Changing a nanobody against a Fictibacillus SLAP domain

A histidine, next to a lysine on a loop between two strands, marked one end of the site on this SLAP domain-containing protein from Fictibacillus. The binder was a nanobody. All structures and shifts in binding described here were predicted by computation, and none was seen in an experiment.

Target sequence: MQRLMFEQKWDQTISEQDRALITNLFEQSKHEEGAPVKFTFVRSALNHKGDLLVMCLLHHFGGETLTFSEQELTYYEKGSAVAQSVFTITHTALPPHTSMPWTFIFPKQTVMKQPTLAHGELRL

Starting nanobody: QVQLVESGGGLVQAGGSLRLSCAASGRTSSIKAMGWFRQAPGKEREFVAVVFIGLGVTDYAHSVKGRFTISRDNAKNTVYLQMNSLKPEDTAVYYCAVTFSWNILKGYDYWGQGTQVTVSS

Predicted complex (target, then binder):
Amino acid sequence: MQRLMFEQKWDQTISEQDRALITNLFEQSKHEEGAPVKFTFVRSALNHKGDLLVMCLLHHFGGETLTFSEQELTYYEKGSAVAQSVFTITHTALPPHTSMPWTFIFPKQTVMKQPTLAHGELRL
Amino acid sequence: QVQLVESGGGLVQAGGSLRLSCAASGRTSSIKAMGWFRQAPGKEREFVAVVFIGLGVTDYAHSVKGRFTISRDNAKNTVYLQMNSLKPEDTAVYYCAVTFSWNILKGYDYWGQGTQVTVSS
């Protein structure tokens, strides 16, 4: 039984329309597809420094608490690697069978191709 | 069309605090990010802080990180800048800006008139 969780910080910044979008996306993507962790793309952006912001639903299907420690992730647009970086999530342990929105920030120096901000894919 | 009205500026002693507000009106549902900028006399306008709507991300200029906090009311078209531990070098006109683009490197689409912040030593 997969659950959708929002960190308090997200609840304070997310619009009613975005909450509905994320809830619908969760209902469509909450089923395991062979891997214990899955990323469902939501949107991407570029900040003032040129860092690439990639928002996804992070799905944890496993029965143990999940943490990210120095985990390498690669971001793709239309099959091409756009950015690759290492991430640690230390302040939030993800409970078993839980999905949450999360925005991964790829520093400008880790961006290998000009992002188009089209639909993309985050992979381990 | 978006109109932005800043408020909360004023005179404060070094070490003090101020809270700026920026109220947006008009076509606000398309706003992707709201930011604060400042311009001191004789200097170029510089980035201070930004909140991305619906990404759960805020960011800050290095010079204000740890002292300033940007926030937004979920139900509001209002962004705030809480400025703590103010220094004389924070003296500037502070501007609110918004963009309709997820690519904020292209700049911001609408700007407020600015509010003066003066920090005395």
């Amino acid at each position: 039984m997969q659950r959708l969780m929002f960190e308090q910080k997200w609840d304070q910044t997310i619009s009613e329309q975005d909450r509905a979008l994320i809830t619908n996306l969760f209902e469509q993507s909450k089923h395991e597809e062979g891997a214990p962790v899955k990323f469902t793309f939501v949107r991407s952006a570029l900040n003032h420094k040129g860092d690439l912001l990639v928002m996804c639903l992070l799905h944890h299907f496993g029965g143990e608490t999940l943490t990210f420690s120095e985990q390498e992730l690669t971001y793709y647009e239309k099959g091409s690697a756009v950015a690759q970086s290492v991430f640690t999530i230390t302040h939030t342990a993800l409970p078993p069978h839980t999905s949450m929105p999360w925005t991964f920030i790829f520093p400008k120096q880790t961006v290998m191709k000009q992002p188009t901000l089209a639909h993309g894919e985050l992979r381990l | 069309q978006v109109q932005l009205v800043e408020s909360g500026g004023g005179l404060v002693q070094a070490g003090g605090s101020l809270r700026l507000s920026c109220a947006a009106s008009g076509r606000t549902s398309s706003i992707k990010a709201m930011g604060w900028f400042r311009q001191a006399p004789g200097k170029e306008r510089e980035f201070v802080a930004v909140v991305f709507i619906g990404l759960g991300v805020t960011d800050y200029a290095h010079s204000v990180k740890g002292r300033f906090t940007i926030s937004r009311d979920n139900a509001k078209n209002t962004v705030y800048l809480q400025m703590n531990s103010l220094k004389p070098e924070d003296t500037a006109v502070y501007y609110c800006a918004v963009t309709f683009s997820w690519n904020i490197l292209k700049g911001y689409d609408y700007w407020g008139q600015g509010t003066q912040v003066t920090v005395s030593s």

Numbering ran sequentially along each chain, not by an antibody scheme. At the start, the nanobody's framework F47 lay against that histidine, target H48, and its D59 formed a salt bridge with target K49. CDR2 covered the target's strands around R43, L53, M55 and T103, while CDR3 made backbone hydrogen bonds with target L46. Each mutant was built from, and compared with, the best design so far, called the baseline.

1. F52→S + G54→R + L105→I was far inferior by the score. In the baseline, F52 had rested on target N47 and L53, the G54 backbone had bonded to target R43, and L105 had touched target H48 and G50. The mutant could not be placed reliably, so no single change could be blamed.

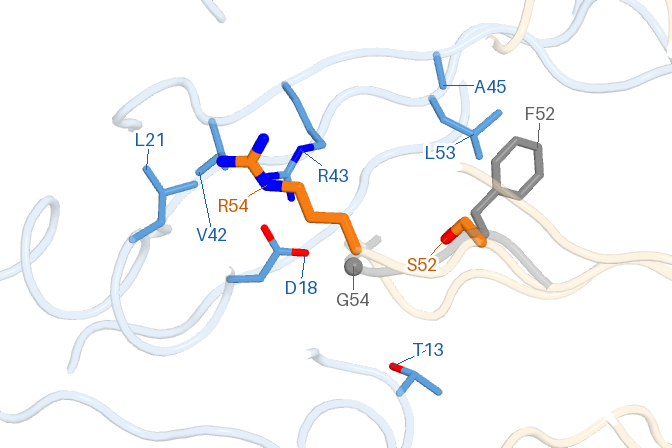
G54→R and F52→S, laid onto the earlier pose near target D18, R43 and L53, with old side chains gray, new ones orange and target residues blue. Here and below, any dashes link polar atoms that lie close in one sampled model; the text counts only contacts that most of the models share.

2. N103→T also proved far inferior. This CDR3 residue lay against target L46 both before and after, so the contacts did not explain the drop. Threonine branches close to the backbone and may have suited the loop's shape poorly.

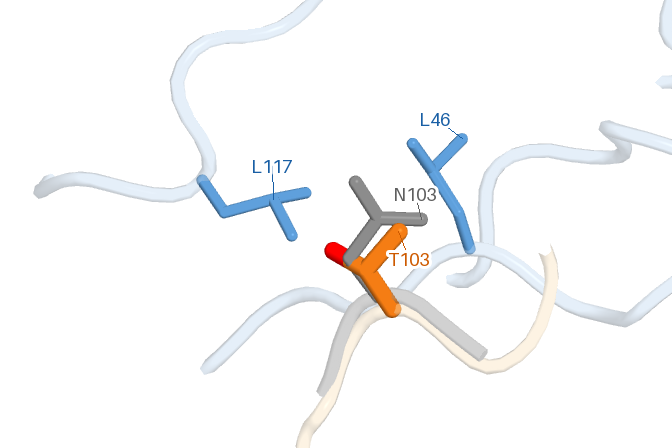
N103→T beside target L46 and L117.

3. F52→Y scored about level with the baseline, which was kept. The ring still met target N47 and L53, although the nanobody's V57 lost target L53 and its I104 lost target H48. The added hydroxyl seemed tolerated but found no partner.

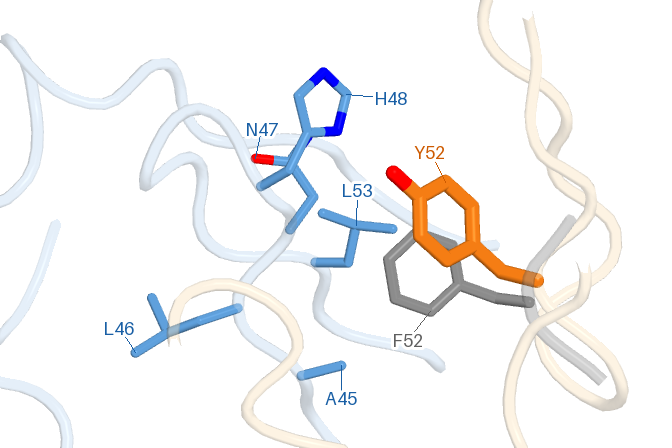
F52→Y with target N47, H48 and L53.

4. I53→L made little difference to the score and was not adopted. The isoleucine had only grazed target T13 and D18, and the leucine grazed just D18. Nearby, the nanobody's V57 lost target I105. A conservative swap at so peripheral a position probably had little to act on.

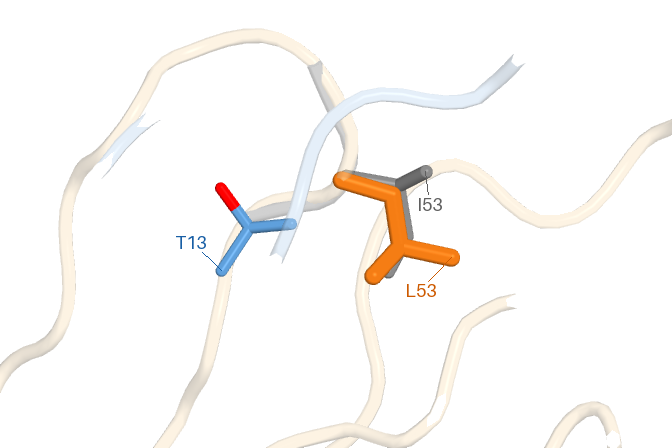
Nanobody I53→L near target T13.

5. With D59→T, the mutant was far inferior by the score. Threonine still touched target H48 but, being uncharged, could not keep the salt bridge to K49. Contacts with target D11, G50 and I105 also disappeared elsewhere. The charge pair probably helped hold the whole nanobody in position.

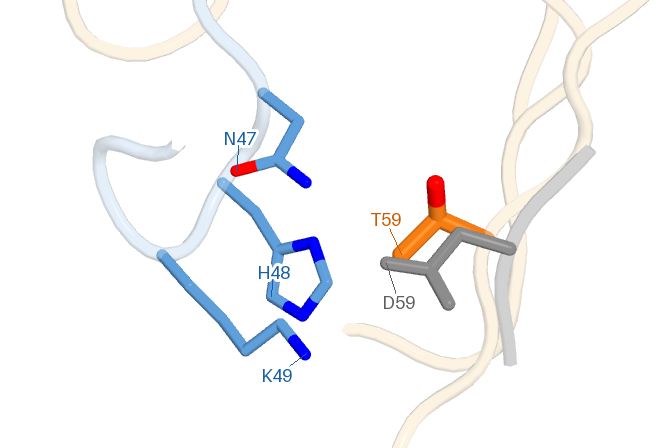
D59→T facing target N47, H48 and K49.

6. G54→R + V57→F + W102→Q came out far inferior. R54 gained a salt bridge to target D18 but also brought its positive charge close to target R43. F57 lacked the valine's contact with target T103. Q102 bonded to the target backbone at S44 and L117, yet gave up the tryptophan's packing on R43. Repulsion or lost packing may have outweighed the new bonds.

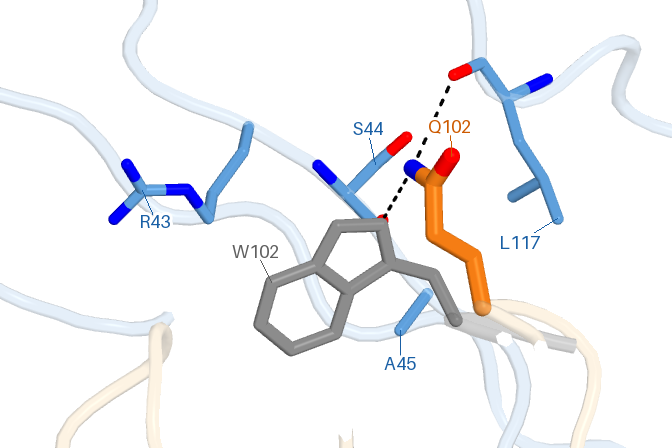
W102→Q among target R43, S44, A45 and L117.

7. The score for G54→F + G56→D + D59→N was far inferior, and no dependable binding geometry emerged. G56 had only brushed target K9, W10 and T13. The changes replaced two flexible glycines and removed the charge that paired with target K49, any of which could have mattered.

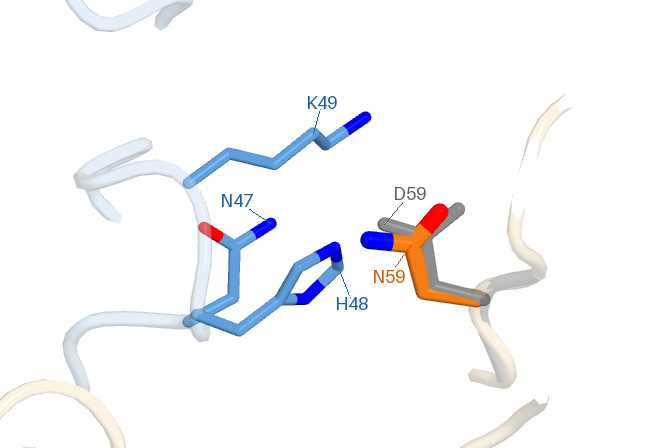
D59→N, laid onto the earlier pose beside target N47, H48 and K49.

8. L55→F + T58→I + N103→P was far inferior to the baseline. F55 spread beyond target R43 and M55 onto S44, A45 and L53, while I58 merely skimmed target Q12. P103 shifted from target L46 to L117, and neighboring W102 lost both its backbone bond to L46 and its packing on R43. Proline may have distorted CDR3, although it was not tried alone.

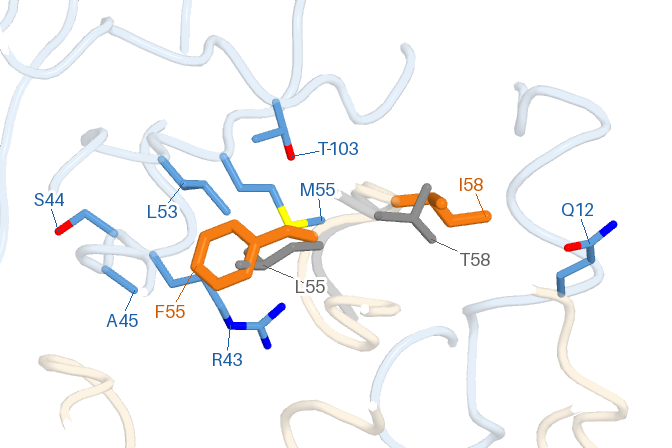
L55→F and T58→I with target Q12, R43, A45 and M55.

9. G54→T + N103→W + L105→N gave a far inferior score, with the complex too uncertain to read. A bulky ring had replaced the asparagine beside target L46, and a polar amide had replaced the leucine on target H48. Their effects could not be separated from that of T54.

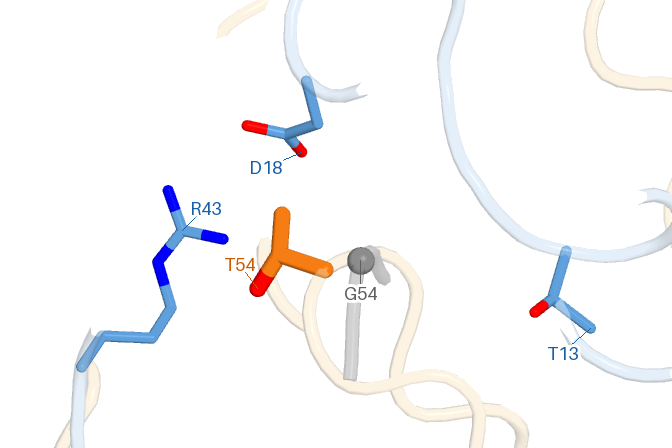
G54→T near target T13, D18 and R43.

10. F52→E was inferior by the score. Glutamate kept the ring's contact with target L53 but not with N47, and framework N74 lost its bond to the target's D11 backbone. Since tyrosine had been tolerated, this spot appeared to prefer an aromatic ring to an unpaired charge.

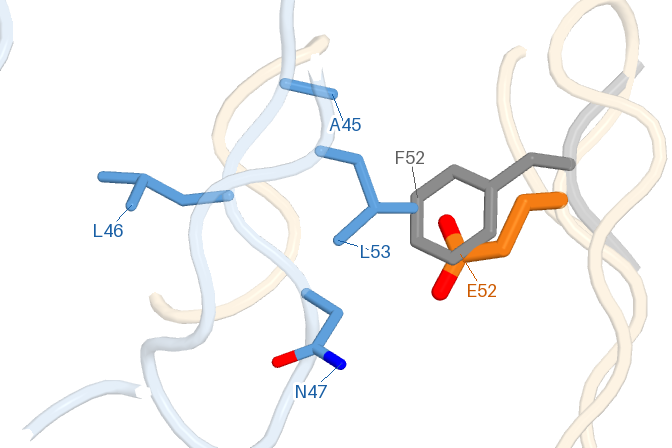
F52→E with target A45, L46, N47 and L53.

11. W102→R + N103→F + L105→S scored as far inferior and yielded no trustworthy pose. These CDR3 residues had lined the target from R43 to G50. Arginine in place of a ring that lay on target R43 could have been repelled, and serine offered H48 little surface, but both ideas remained conjecture.

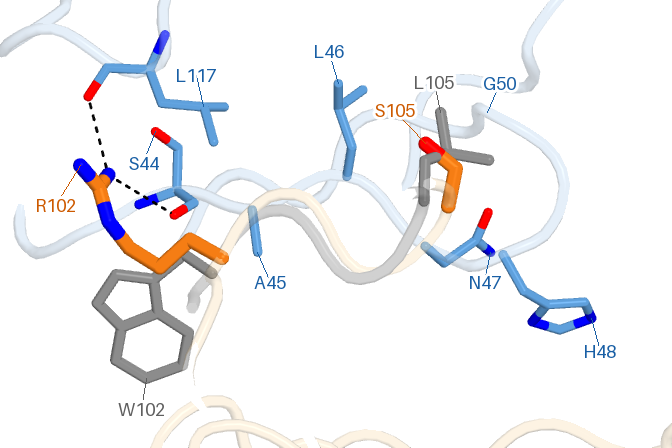
W102→R and L105→S along target S44, A45, L46 and H48.

12. G56→L + T58→M + W102→Y was superior by the score and became the baseline. L56 packed against target W10, which glycine had hardly reached. Y102 kept the tryptophan's contacts and added a hydrogen bond to target R43. M58, like the threonine, made no lasting contact. Elsewhere, D59 gained a bond to target N47, while N74 lost its bonds to the target backbone at D11 and I14. L56 and Y102 were both plausible contributors, but neither was isolated.

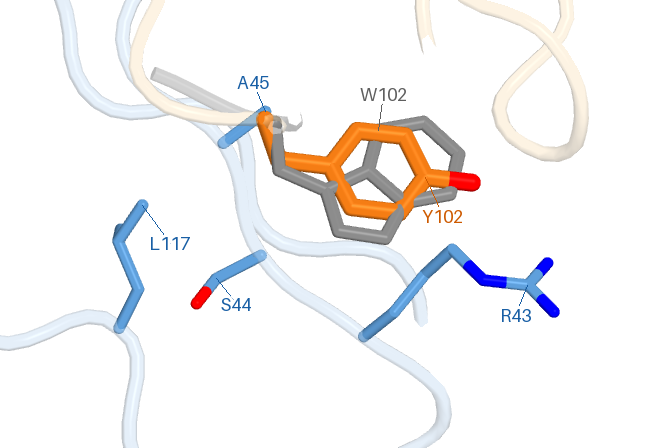
W102→Y beside target R43, S44, A45 and L117.

13. Against the new baseline, G54→A + L55→F + L105→V was far inferior. A54 added packing on target R43, and F55 reached target S44 and T103 with its side chain. However, the shorter V105 scarcely met target H48 and G50, and D59 lost its bond to N47. A looser hold on the histidine loop was one possible cause.

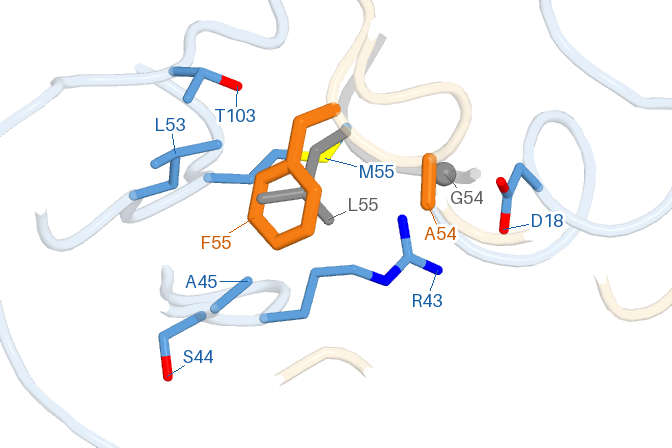
L55→F and G54→A with target D18, R43, M55 and T103.

14. L55→K + L56→E + D59→Q ended far inferior by the score, without a credible placement on the target. Charges had replaced the leucines covering target R43, M55 and W10, and glutamine could not form a salt bridge with K49. Each change looked chemically unfavorable, though their shares were unknown.

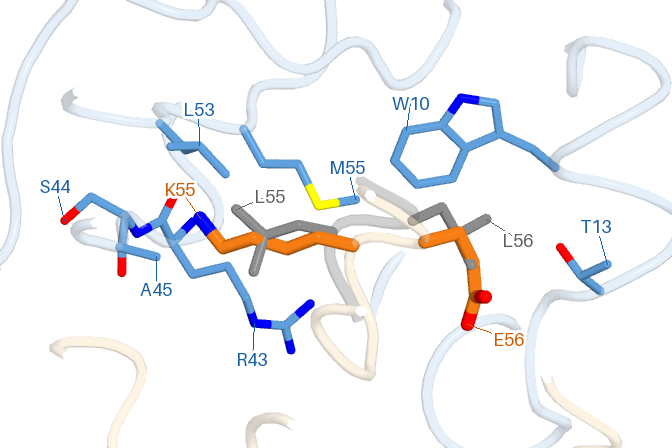
L55→K and L56→E, laid onto the earlier pose near target W10, R43 and M55.

15. G54→S + L55→F + I104→V roughly tied with the baseline, which stayed. S54 added a hydrogen bond to target D18 and packing on R43. F55 gained target S44 but lost the backbone bond to target T103, and V104 kept the isoleucine's contacts. The nanobody's F37, V50 and Y108 newly engaged target H48. Gains and losses may have cancelled.

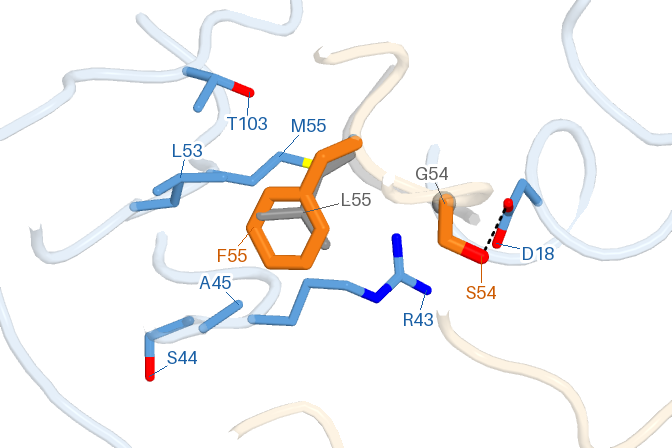
L55→F and G54→S among target D18, R43, S44 and T103.

16. I104→L earned a superior score and was carried forward. The backbone bond to target L46 and the contact with N47 survived, while the side chain traded target H48 for L46. Leucine branches farther from the backbone than isoleucine or valine, which perhaps let it fit more closely against that nonpolar residue.

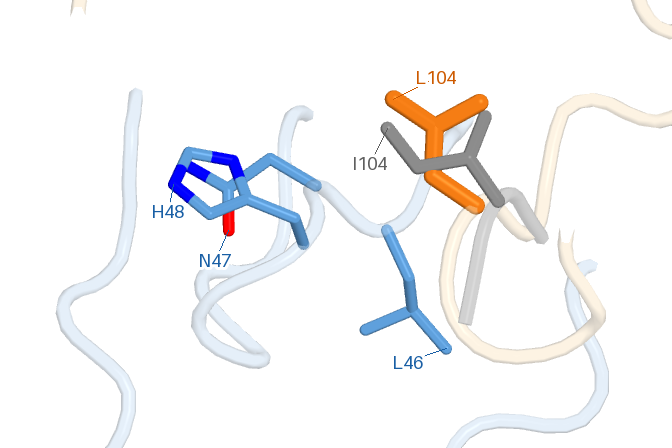
I104→L against target L46, N47 and H48.

17. F52→Y + G54→S + L55→F was far inferior by the score. S54 again bonded to target D18, and F55 again reached S44. But Y52 lacked the phenylalanine's contacts with target A45 and L46, V57 lost target L53, and D59 lost target N47. Each change had appeared in a neutral mutant, so the combination, or its pairing with this baseline, may have been the problem.

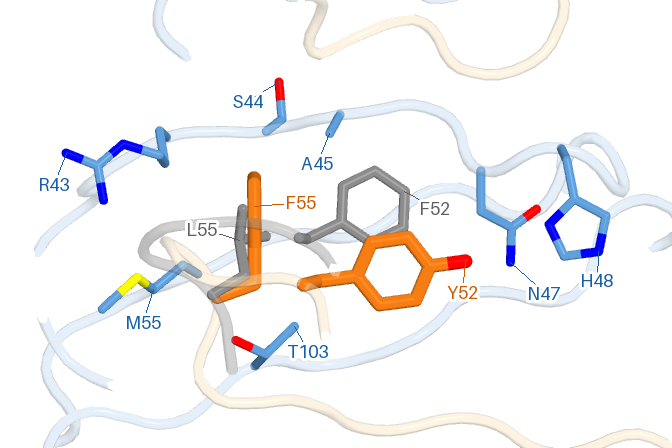
L55→F and F52→Y with target R43, A45, N47 and M55.

18. G54→L + L56→Q + N103→D was superior by the score and replaced the baseline. L54 gave up glycine's backbone bond to target R43 but packed against D18, R43 and M55. Q56 stayed on target W10 and added a hydrogen bond to T13. D103, shaped much like asparagine, kept target L46 and also reached L117. Elsewhere, F37 gained target H48 and L105 lost G50. Fuller packing may have helped, but the credit could not be divided.

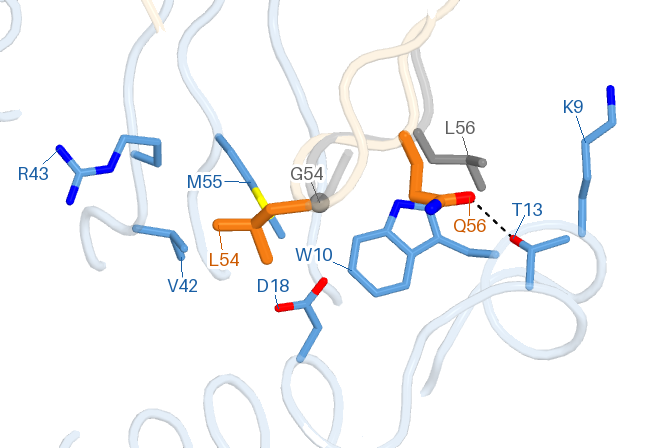
G54→L and L56→Q with target W10, T13, D18, R43 and M55.

This mutant was the best overall and far superior by the score to the starting nanobody. It carried G54→L + G56→Q + T58→M + W102→Y + N103→D + I104→L, and its interface was predicted with confidence. Y102 still lay on target R43, although its hydrogen bond to that residue was no longer present.

Final nanobody: QVQLVESGGGLVQAGGSLRLSCAASGRTSSIKAMGWFRQAPGKEREFVAVVFILLQVMDYAHSVKGRFTISRDNAKNTVYLQMNSLKPEDTAVYYCAVTFSYDLLKGYDYWGQGTQVTVSS

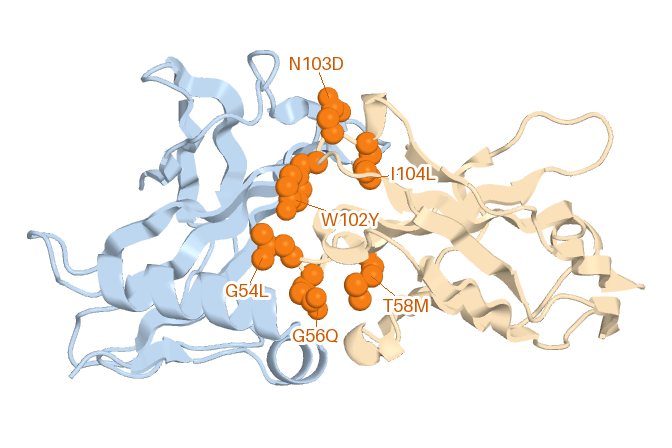
The whole final complex, with the target pale blue, the nanobody pale orange and side chains that differ from the start as orange spheres.

For this target, the predictions favored an acidic side chain at nanobody position 59 to pair with target K49, and an aromatic ring at 52 over target N47 and L53. In CDR3 they favored intact backbone bonds to target L46, with leucine at 104. The best design also had tyrosine at 102 on target R43 and A45, and surrounded target H48 with F37, F47, L104, L105 and Y108. In CDR2 it covered target R43 and M55 with leucines at 54 and 55, and met target W10 and T13 with glutamine at 56. Of all the retained changes, only L104 was tested alone.

The predictions argued most directly against threonine at nanobody positions 59 or 103 and glutamate at 52. Less certainly, since they came with other changes, they disfavored positive charges near target R43, proline or large rings at 103, and shorter side chains at 105. Extra contacts were no guarantee of stronger predicted binding: phenylalanine at 55 repeatedly touched more of the target, yet never appeared in a superior mutant.